Target, a PilN domain-containing protein from Thermoclostridium stercorarium: MKKKLSDEKYNEVRAVKAQLASITGKVSSKKAIINAIETQNVPASQILLTVQNALPSGCFLNSVNYNGKSVTIKGIAESSFIAVDYMANLGRLKIFDTVNYSLSIEESQSDVEFTLNYTLKSQGGAN

Starting binder, a 64-residue minibinder: PRIRIDFRITDRRLEIRVFVDEDSSPAAIKLALATVRYVVRRVPADYDISIYLNGELVDRARRN

This is the structural model for those sequences.
Amino acid sequence: MKKKLSDEKYNEVRAVKAQLASITGKVSSKKAIINAIETQNVPASQILLTVQNALPSGCFLNSVNYNGKSVTIKGIAESSFIAVDYMANLGRLKIFDTVNYSLSIEESQSDVEFTLNYTLKSQGGAN
Amino acid sequence: PRIRIDFRITDRRLEIRVFVDEDSSPAAIKLALATVRYVVRRVPADYDISIYLNGELVDRARRN
């Protein structure tokens, strides 16, 4: 019983925090996102949503690694052209400084494996 | 047999490095070149493009 009440209270605090962010964030959510990018304080959940939202049809992620500065994305695409479309989608976001993209075409496979390496925009000298 | 295509984009410069195994089929090479052409068509204007095959520069272009 004590354990159950503790978990419920924790979930209620989380829900209230989310509600407050939603209410106050209607006006300032764009500013908060811009500030996080400018300070290189982008949360992992925002990175994951961003890379997932850019996926074209026929493109699937195997892994996303984020270390606070760099993002490594590995996946498969049903064709090399779809993999290139994904690269272009991510490029249009304009939140990355450096892009390295690698396609691997195996003659025994119909799918194309890809690896993307991005460095998030730096606020060098800002602090 | 494997074909690898590496792309590096910095400061309006695109480097495309194609690595082809000795025993790659002509069909696979043709697909790799078609992929490279697709990337070049999608690159924003005023990019400098360099294309390498197995470490050797084989083409240099500027997209208009």
């Amino acid at each position: 019983m004590k354990k159950k009440l503790s978990d419920e209270k924790y979930n209620e605090v989380r829900a209230v925090k989310a509600q407050l962010a939603s209410i106050t964030g209607k006006v300032s959510s764009k500013k908060a996102i811009i500030n996080a990018i400018e300070t290189q304080n982008v949360p992992a959940s925002q990175i994951l949503l961003t890379v997932q939202n850019a996926l074209p049809s026929g493109c699937f992620l195997n892994s996303v690694n984020y270390n606070g500065k760099s993002v490594t994305i590995k996946g498969i695409a049903e064709s090399s052209f779809i993999a290139v479309d994904y690269m272009a989608n991510l490029g249009r976001l304009k939140i990355f400084d450096t892009v390295n993209y690698s396609l691997s075409i195996e003659e025994s496979q119909s799918d194309v494996e890809f690896t993307l390496n991005y460095t998030l925009k730096s606020q060098g000298g800002a602090n | 047999p494997r074909i690898r295509i590496d792309f590096r984009i910095t400061d309006r410069r695109l480097e495309i490095r194609v690595f082809v195994d000795e025993d790659s089929s002509p069909a696979a090479i043709k697909l790799a070149l078609a992929t490279v052409r697709y990337v070049v068509r999608r690159v924003p204007a005023d990019y400098d493009i360099s294309i390498y095959l197995n470490g050797e520069l084989v083409d240099r272009a500027r997209r208009n």

The site comprised a target strand, running from D97 to E106 and continuing into a loop at E107, and a neighbouring helix bearing S80, F81, V84, D85, M87 and R92. The binder's first strand paired with the target strand, while its helix lay against the target helix. Throughout, residues numbered 80 or higher belong to the target and lower numbers to the binder.

All structures and outcomes were computed, and no affinity was measured. Each mutant was made from, and compared with, the best design so far, called the baseline.

## Mutant 1: S24T

With S24T in place, predicted binding was about the same as for the baseline. Serine and threonine both only grazed target E107 from this loop position, so the added methyl group apparently had little to act on.

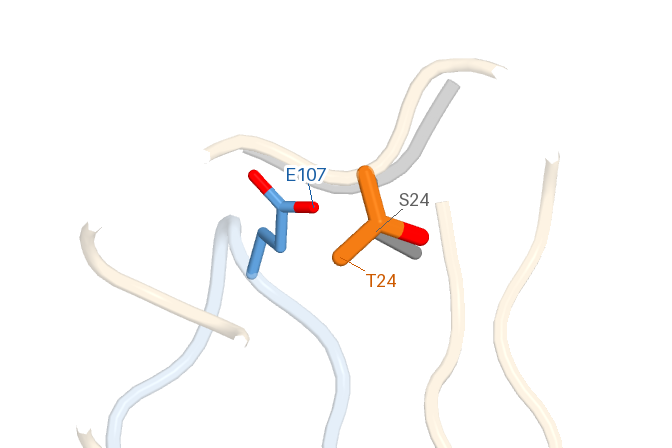
S24T near target E107, with the old side chain gray, the new one orange and target residues blue. Throughout, dashed lines are the polar contacts of just the one model drawn; some don't hold up in repeat predictions, and the text doesn't count them.

## Mutant 2: I3P, I9E, Y38R

Versus the baseline, the mutant carrying I3P, I9E and Y38R was predicted to be a far weaker binder. It could not be placed reliably on the target. Previously, I3 and I9 had formed backbone hydrogen bonds with I105 and V99, and Y38 had rested on the target helix. Proline lacks an amide hydrogen and distorts strands, making I3P a plausible but unproven cause.

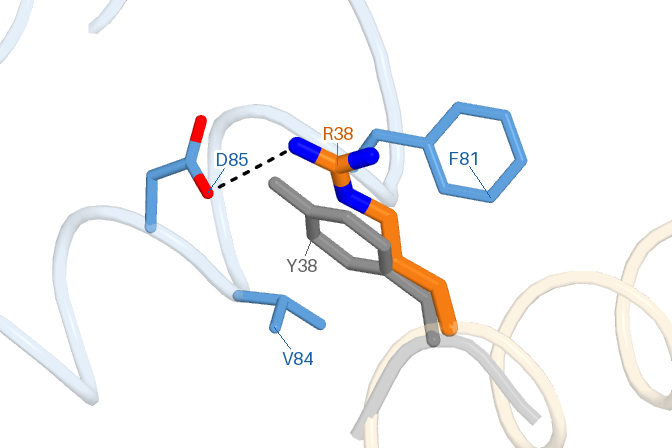
Y38R with target F81, V84 and D85.

## Mutant 3: I5M, T35P, Y38S, R42I

According to the prediction, the mutant with I5M, T35P, Y38S and R42I bound far worse than the baseline. No dependable binding geometry emerged. The original residues had paired with L103 (I5), hydrogen-bonded to S80 (T35) and engaged D85 (Y38 and R42). A proline within the helix and the loss of the tyrosine ring could both have contributed.

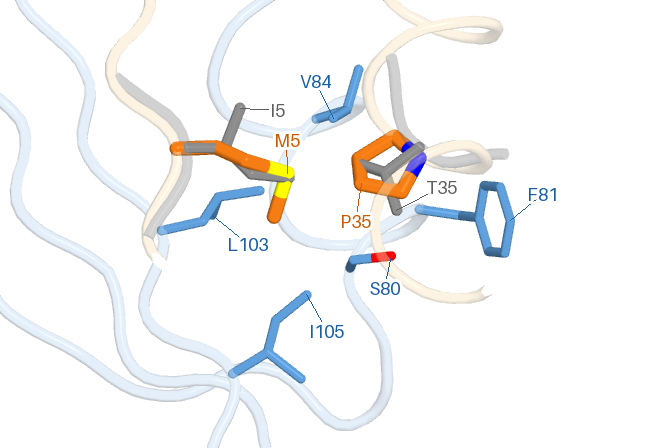
I5M and T35P, superimposed on the baseline pose, with target S80, F81, V84, L103 and I105.

## Mutant 4: R4E, S24D, K30R

With R4E, S24D and K30R in place, computed binding was weaker than for the baseline. E4 gained a hydrogen bond to S104, but D24 drew away from E107, and position 30 stayed off the interface. P1 lost its packing on E107, S25 its backbone bond to that residue, and R8 its bond to N100. Repulsion between D24 and E107 was one possible explanation.

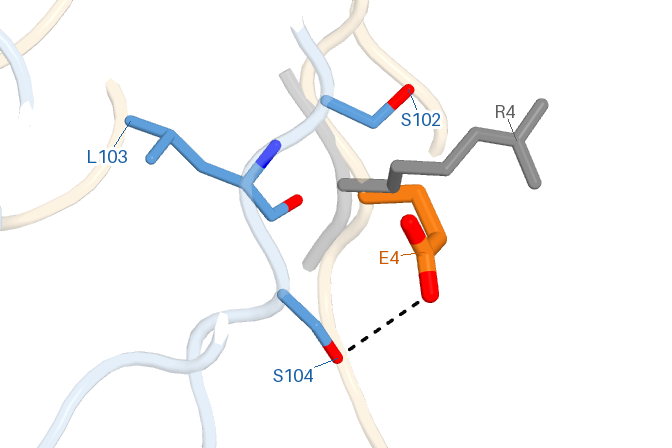
R4E beside target S102, L103 and S104.

## Mutant 5: R2K, D6R, A28I, R42E

Versus the baseline, the mutant combining R2K, D6R, A28I and R42E was expected to be the weaker binder. K2 preserved the salt bridge to E106, and I28 extended the packing from E107 to I105 and E106. However, R6 gave up the hydrogen bond to S102, and E42 forfeited the salt bridge to D85, placing an acid where a base had met that aspartate. The individual effects could not be separated.

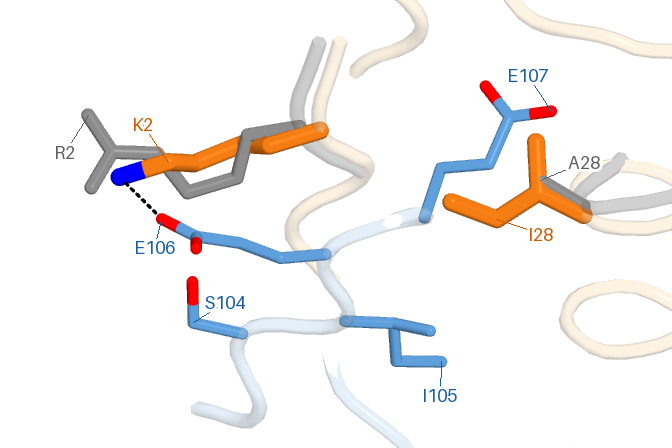
R2K and A28I with target residues S104 to E107.

## Mutant 6: S24D, S25T, L31V, R42P

In the prediction, the mutant with S24D, S25T, L31V and R42P bound worse than the baseline. The shorter V31 no longer packed on F81, and P42 lost the salt bridge to D85. Around E107, T25 kept a hydrogen bond but not the backbone one, D24 made no lasting contact, and the packing by P1 and A28 disappeared. Both parts of the site thus appeared loosened.

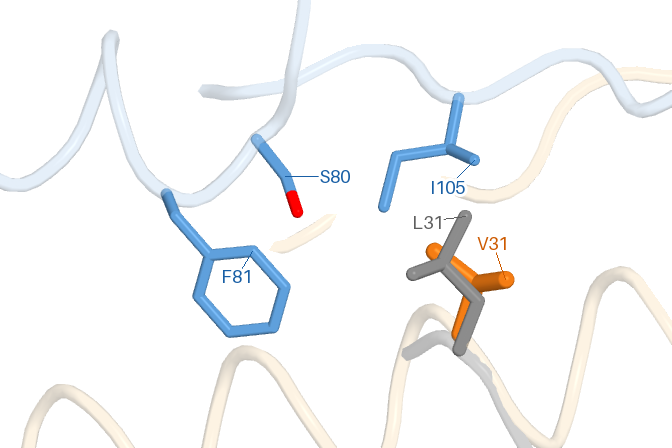
L31V with target S80, F81 and I105.

## Mutant 7: S24L

With S24L in place, modelled binding was about equal to the baseline's. Leucine packed against E107, which serine had only brushed, while P1 ceased to do so. One peripheral contact seemed simply to have been exchanged for another.

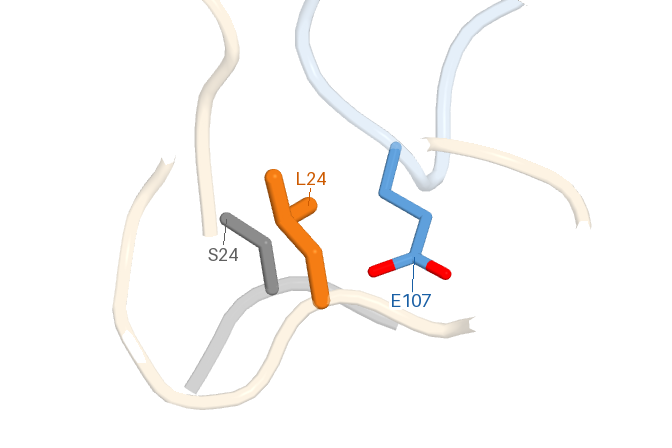
S24L beside target E107.

## Mutant 8: Y38R

Versus the baseline, the Y38R mutant was predicted to be an equally good binder. Arginine retained the packing on F81 and V84 and replaced tyrosine's hydrogen bond to D85 with a salt bridge. Its long stem and charged tip evidently suited a greasy patch bordered by an acid, so this replacement alone could not account for mutant 2.

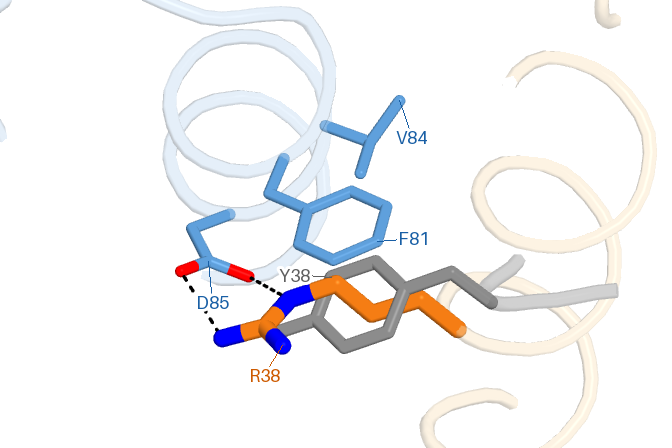
Y38R against target F81, V84 and D85.

## Mutant 9: F7M

According to the prediction, the F7M mutant bound better than the baseline, and it became the new baseline. Like phenylalanine, methionine packed on M87, Y101 and L103 and paired with the Y101 backbone, so the contacts did not explain the gain. A flexible side chain may have fitted more easily in these particular surroundings.

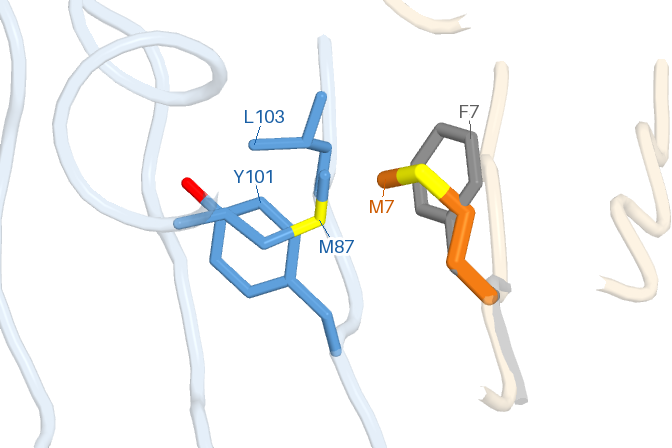
F7M among target M87, Y101 and L103.

## Mutant 10: Y38K

With Y38K in place, predicted binding was weaker than for the baseline. Lysine packed on F81 and V84 and formed a salt bridge with D85, much as arginine had. Positive charge was therefore apparently insufficient, and the broad, flat end groups of tyrosine and arginine may have covered this patch better.

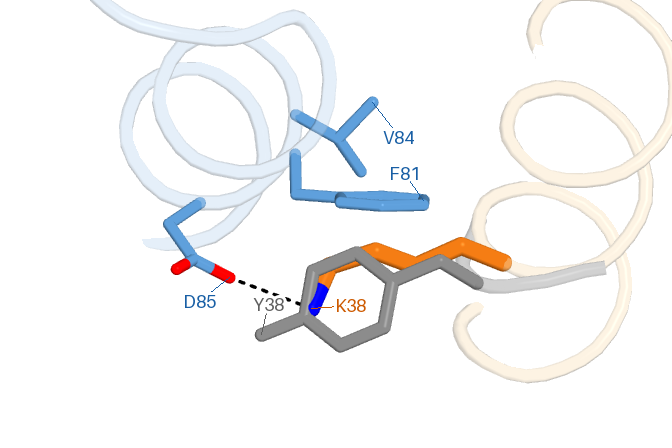
Y38K with target F81, V84 and D85.

## Mutant 11: M7F, V20F, K30R

Versus the baseline, the mutant with M7F, V20F and K30R was computed to be the weaker binder. F7 kept methionine's partners, and positions 20 and 30 remained clear of the target. P1 lost its hold on E107, and S25 its backbone bond there. Reversing F7M probably contributed, although indirect effects of the other replacements could not be excluded.

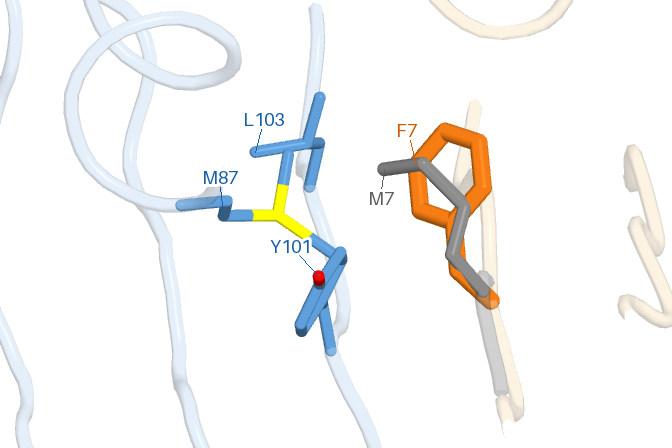
M7F with target M87, Y101 and L103.

## Mutant 12: Y38M

In the prediction, the Y38M mutant bound worse than the baseline. Methionine still covered F81 and V84 but lost tyrosine's hydrogen bond to D85, and binder L31 came off F81. Together with the lysine result, this suggested that position 38 needed both a broad surface and a polar tip.

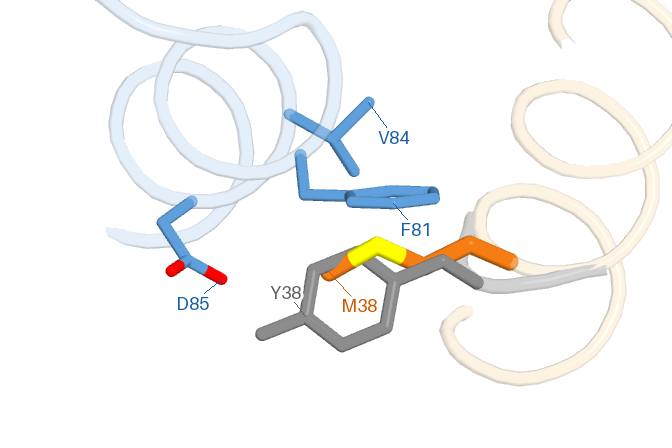
Y38M beside target F81, V84 and D85.

## Mutant 13: I3S, D23R, V36A

With I3S, D23R and V36A in place, predicted binding was stronger than for the baseline, and all three were carried forward. S3 preserved the backbone hydrogen bond to I105, indicating that this pairing did not require isoleucine. Positions 23 and 36 made no stable target contact before or after. R2 gained a hydrogen bond to S104, but the improvement could not be assigned to any one replacement.

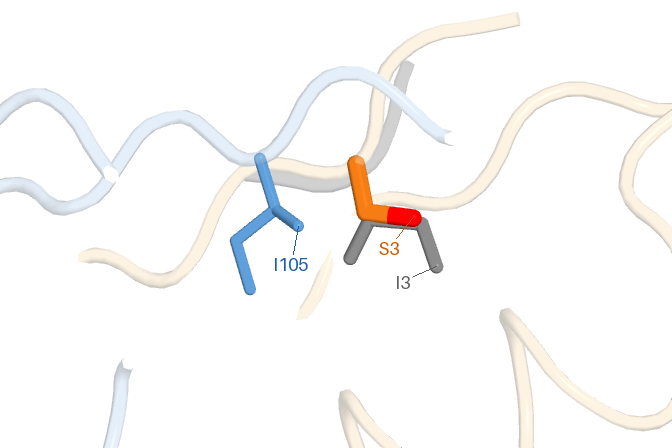
I3S opposite target I105.

## Mutant 14: I5L, D6Y, Y38R

Versus the baseline, the mutant carrying I5L, D6Y and Y38R was expected to bind equally well. L5 kept the backbone bond to L103 without packing on it, and Y6 lay against S102 instead of hydrogen-bonding to it. R38 again packed on F81 and V84 and bridged to D85, now also bonding to the F81 backbone. Gains and losses may have cancelled.

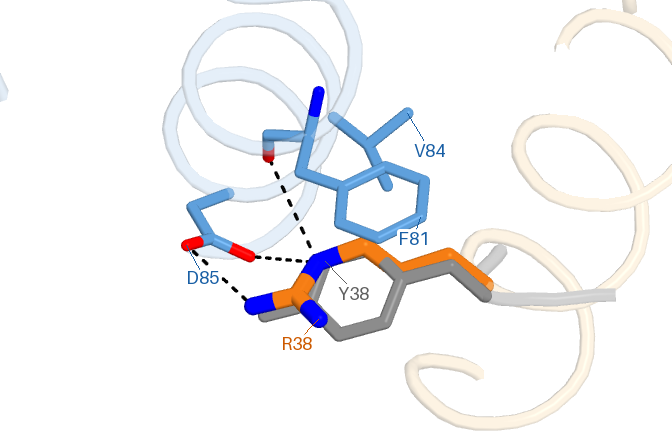
Y38R with target F81, V84 and D85.

## Mutant 15: M7K

According to the prediction, the M7K mutant bound far worse than the baseline. Lysine maintained the backbone pairing and added a hydrogen bond to Y101, but lost the packing on L103. Further away, the bond from R2 to S104 and the backbone bond from S25 to E107 broke. Placing a charge in this hydrophobic pocket probably cost much more than the new bond returned.

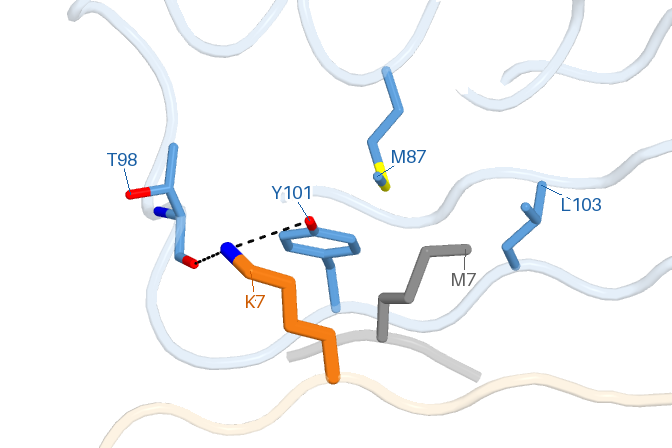
M7K with target M87, T98, Y101 and L103.

## Mutant 16: R2M, I5G, I9V

With R2M, I5G and I9V in place, computed binding was far weaker than for the baseline. M2 lost the polar links to S104 and E106, while G5 and V9 lost both backbone bonding and packing with L103 and V99, respectively. P1 also lost its backbone bond to E107, so the paired strands appeared to have largely separated. Glycine, a poor strand former, was a likely contributor, but was not tested alone.

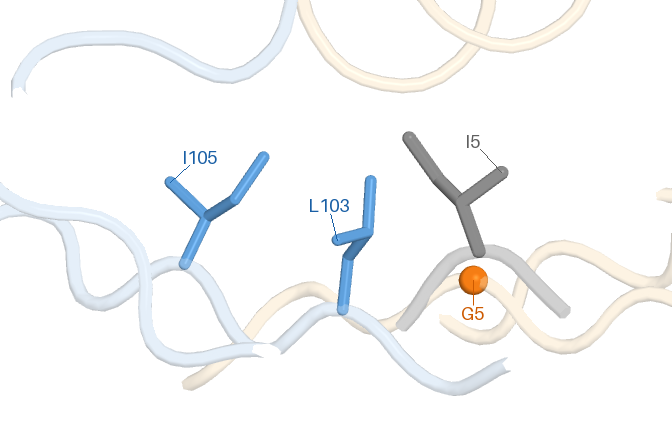
I5G near target L103 and I105.

## Mutant 17: R42I

Versus the baseline, the R42I mutant was predicted to be an equally good binder. Isoleucine kept the packing on V84 and A88, shedding both the salt bridge to D85 and the unfavorable proximity to the positively charged R92. These electrostatic effects may have offset each other.

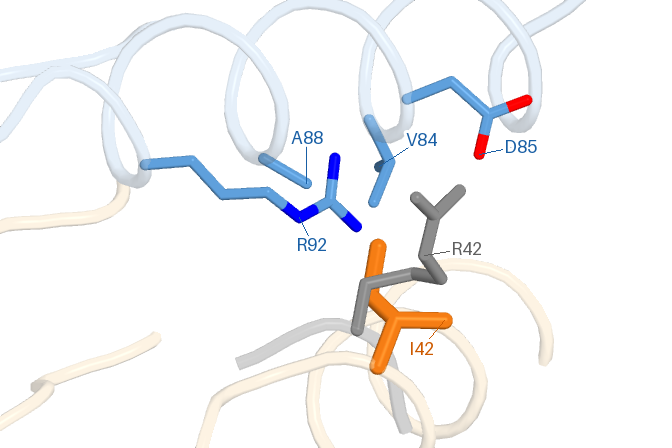
R42I with target V84, D85, A88 and R92.

## Mutant 18: M7F, D11E, R13S, V39A

In the prediction, the mutant with M7F, D11E, R13S and V39A bound better than the baseline and replaced it. F7 reached M87 as well as Y101 and L103, A39 still packed on V84, and position 13 stayed off the target. E11, unlike D11, made a backbone hydrogen bond to K94, which binder Y47 also engaged. R8 gained packing on T98, and I9 on M87.

Phenylalanine had earlier fared worse than methionine, so its value probably depended on context. The smaller A39 may have made room for the ring, although no mutant isolated that effect.

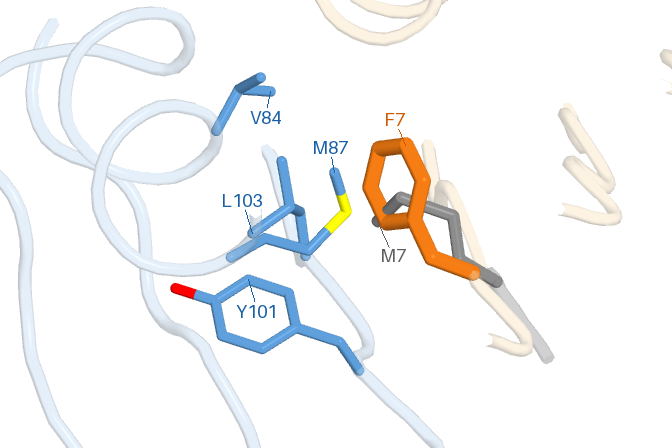
M7F with target V84, M87, Y101 and L103.

## The final design

Mutant 18 was the best design overall, with a confidently modelled interface and far better predicted binding than the starting binder. It retained I3S, D11E, R13S, D23R, V36A and V39A, while position 7 had returned to phenylalanine.

Final sequence: PRSRIDFRITERSLEIRVFVDERSSPAAIKLALATARYAVRRVPADYDISIYLNGELVDRARRN

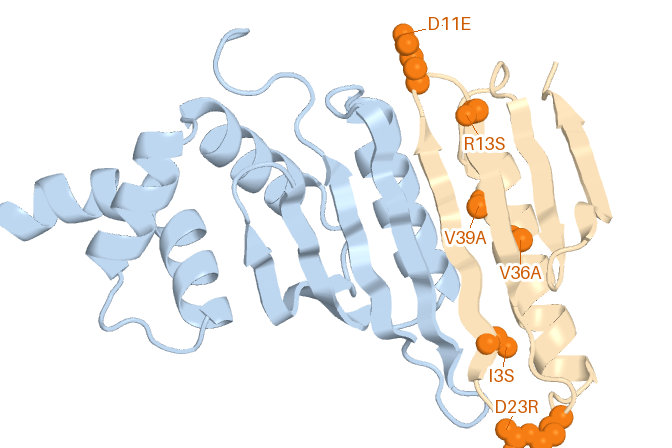
The final complex, with the target pale blue, the binder pale orange and side chains that differ from the start as orange spheres.

The predictions favored a binder with unbroken backbone pairing from positions 3, 5, 7 and 9 to target I105, L103, Y101 and V99. Position 7 needed a large hydrophobic side chain against M87, Y101 and L103, either methionine or phenylalanine according to context, whereas serine sufficed at position 3. The best design also kept a base at position 2 for E106, held E107 through P1 and S25, and reached K94.

On the helix, L31 covered F81 and T35 bonded to S80. Position 38 did best with tyrosine or arginine, spanning F81 and V84 while bonding to D85, and position 42 accepted arginine or isoleucine.

The predictions argued most directly against lysine at position 7 and lysine or methionine at 38. On the weaker evidence of combined replacements, they also disfavored proline or glycine within the pairing strand, proline in the helix, and acids at positions 24 and 42, near target E107 and D85.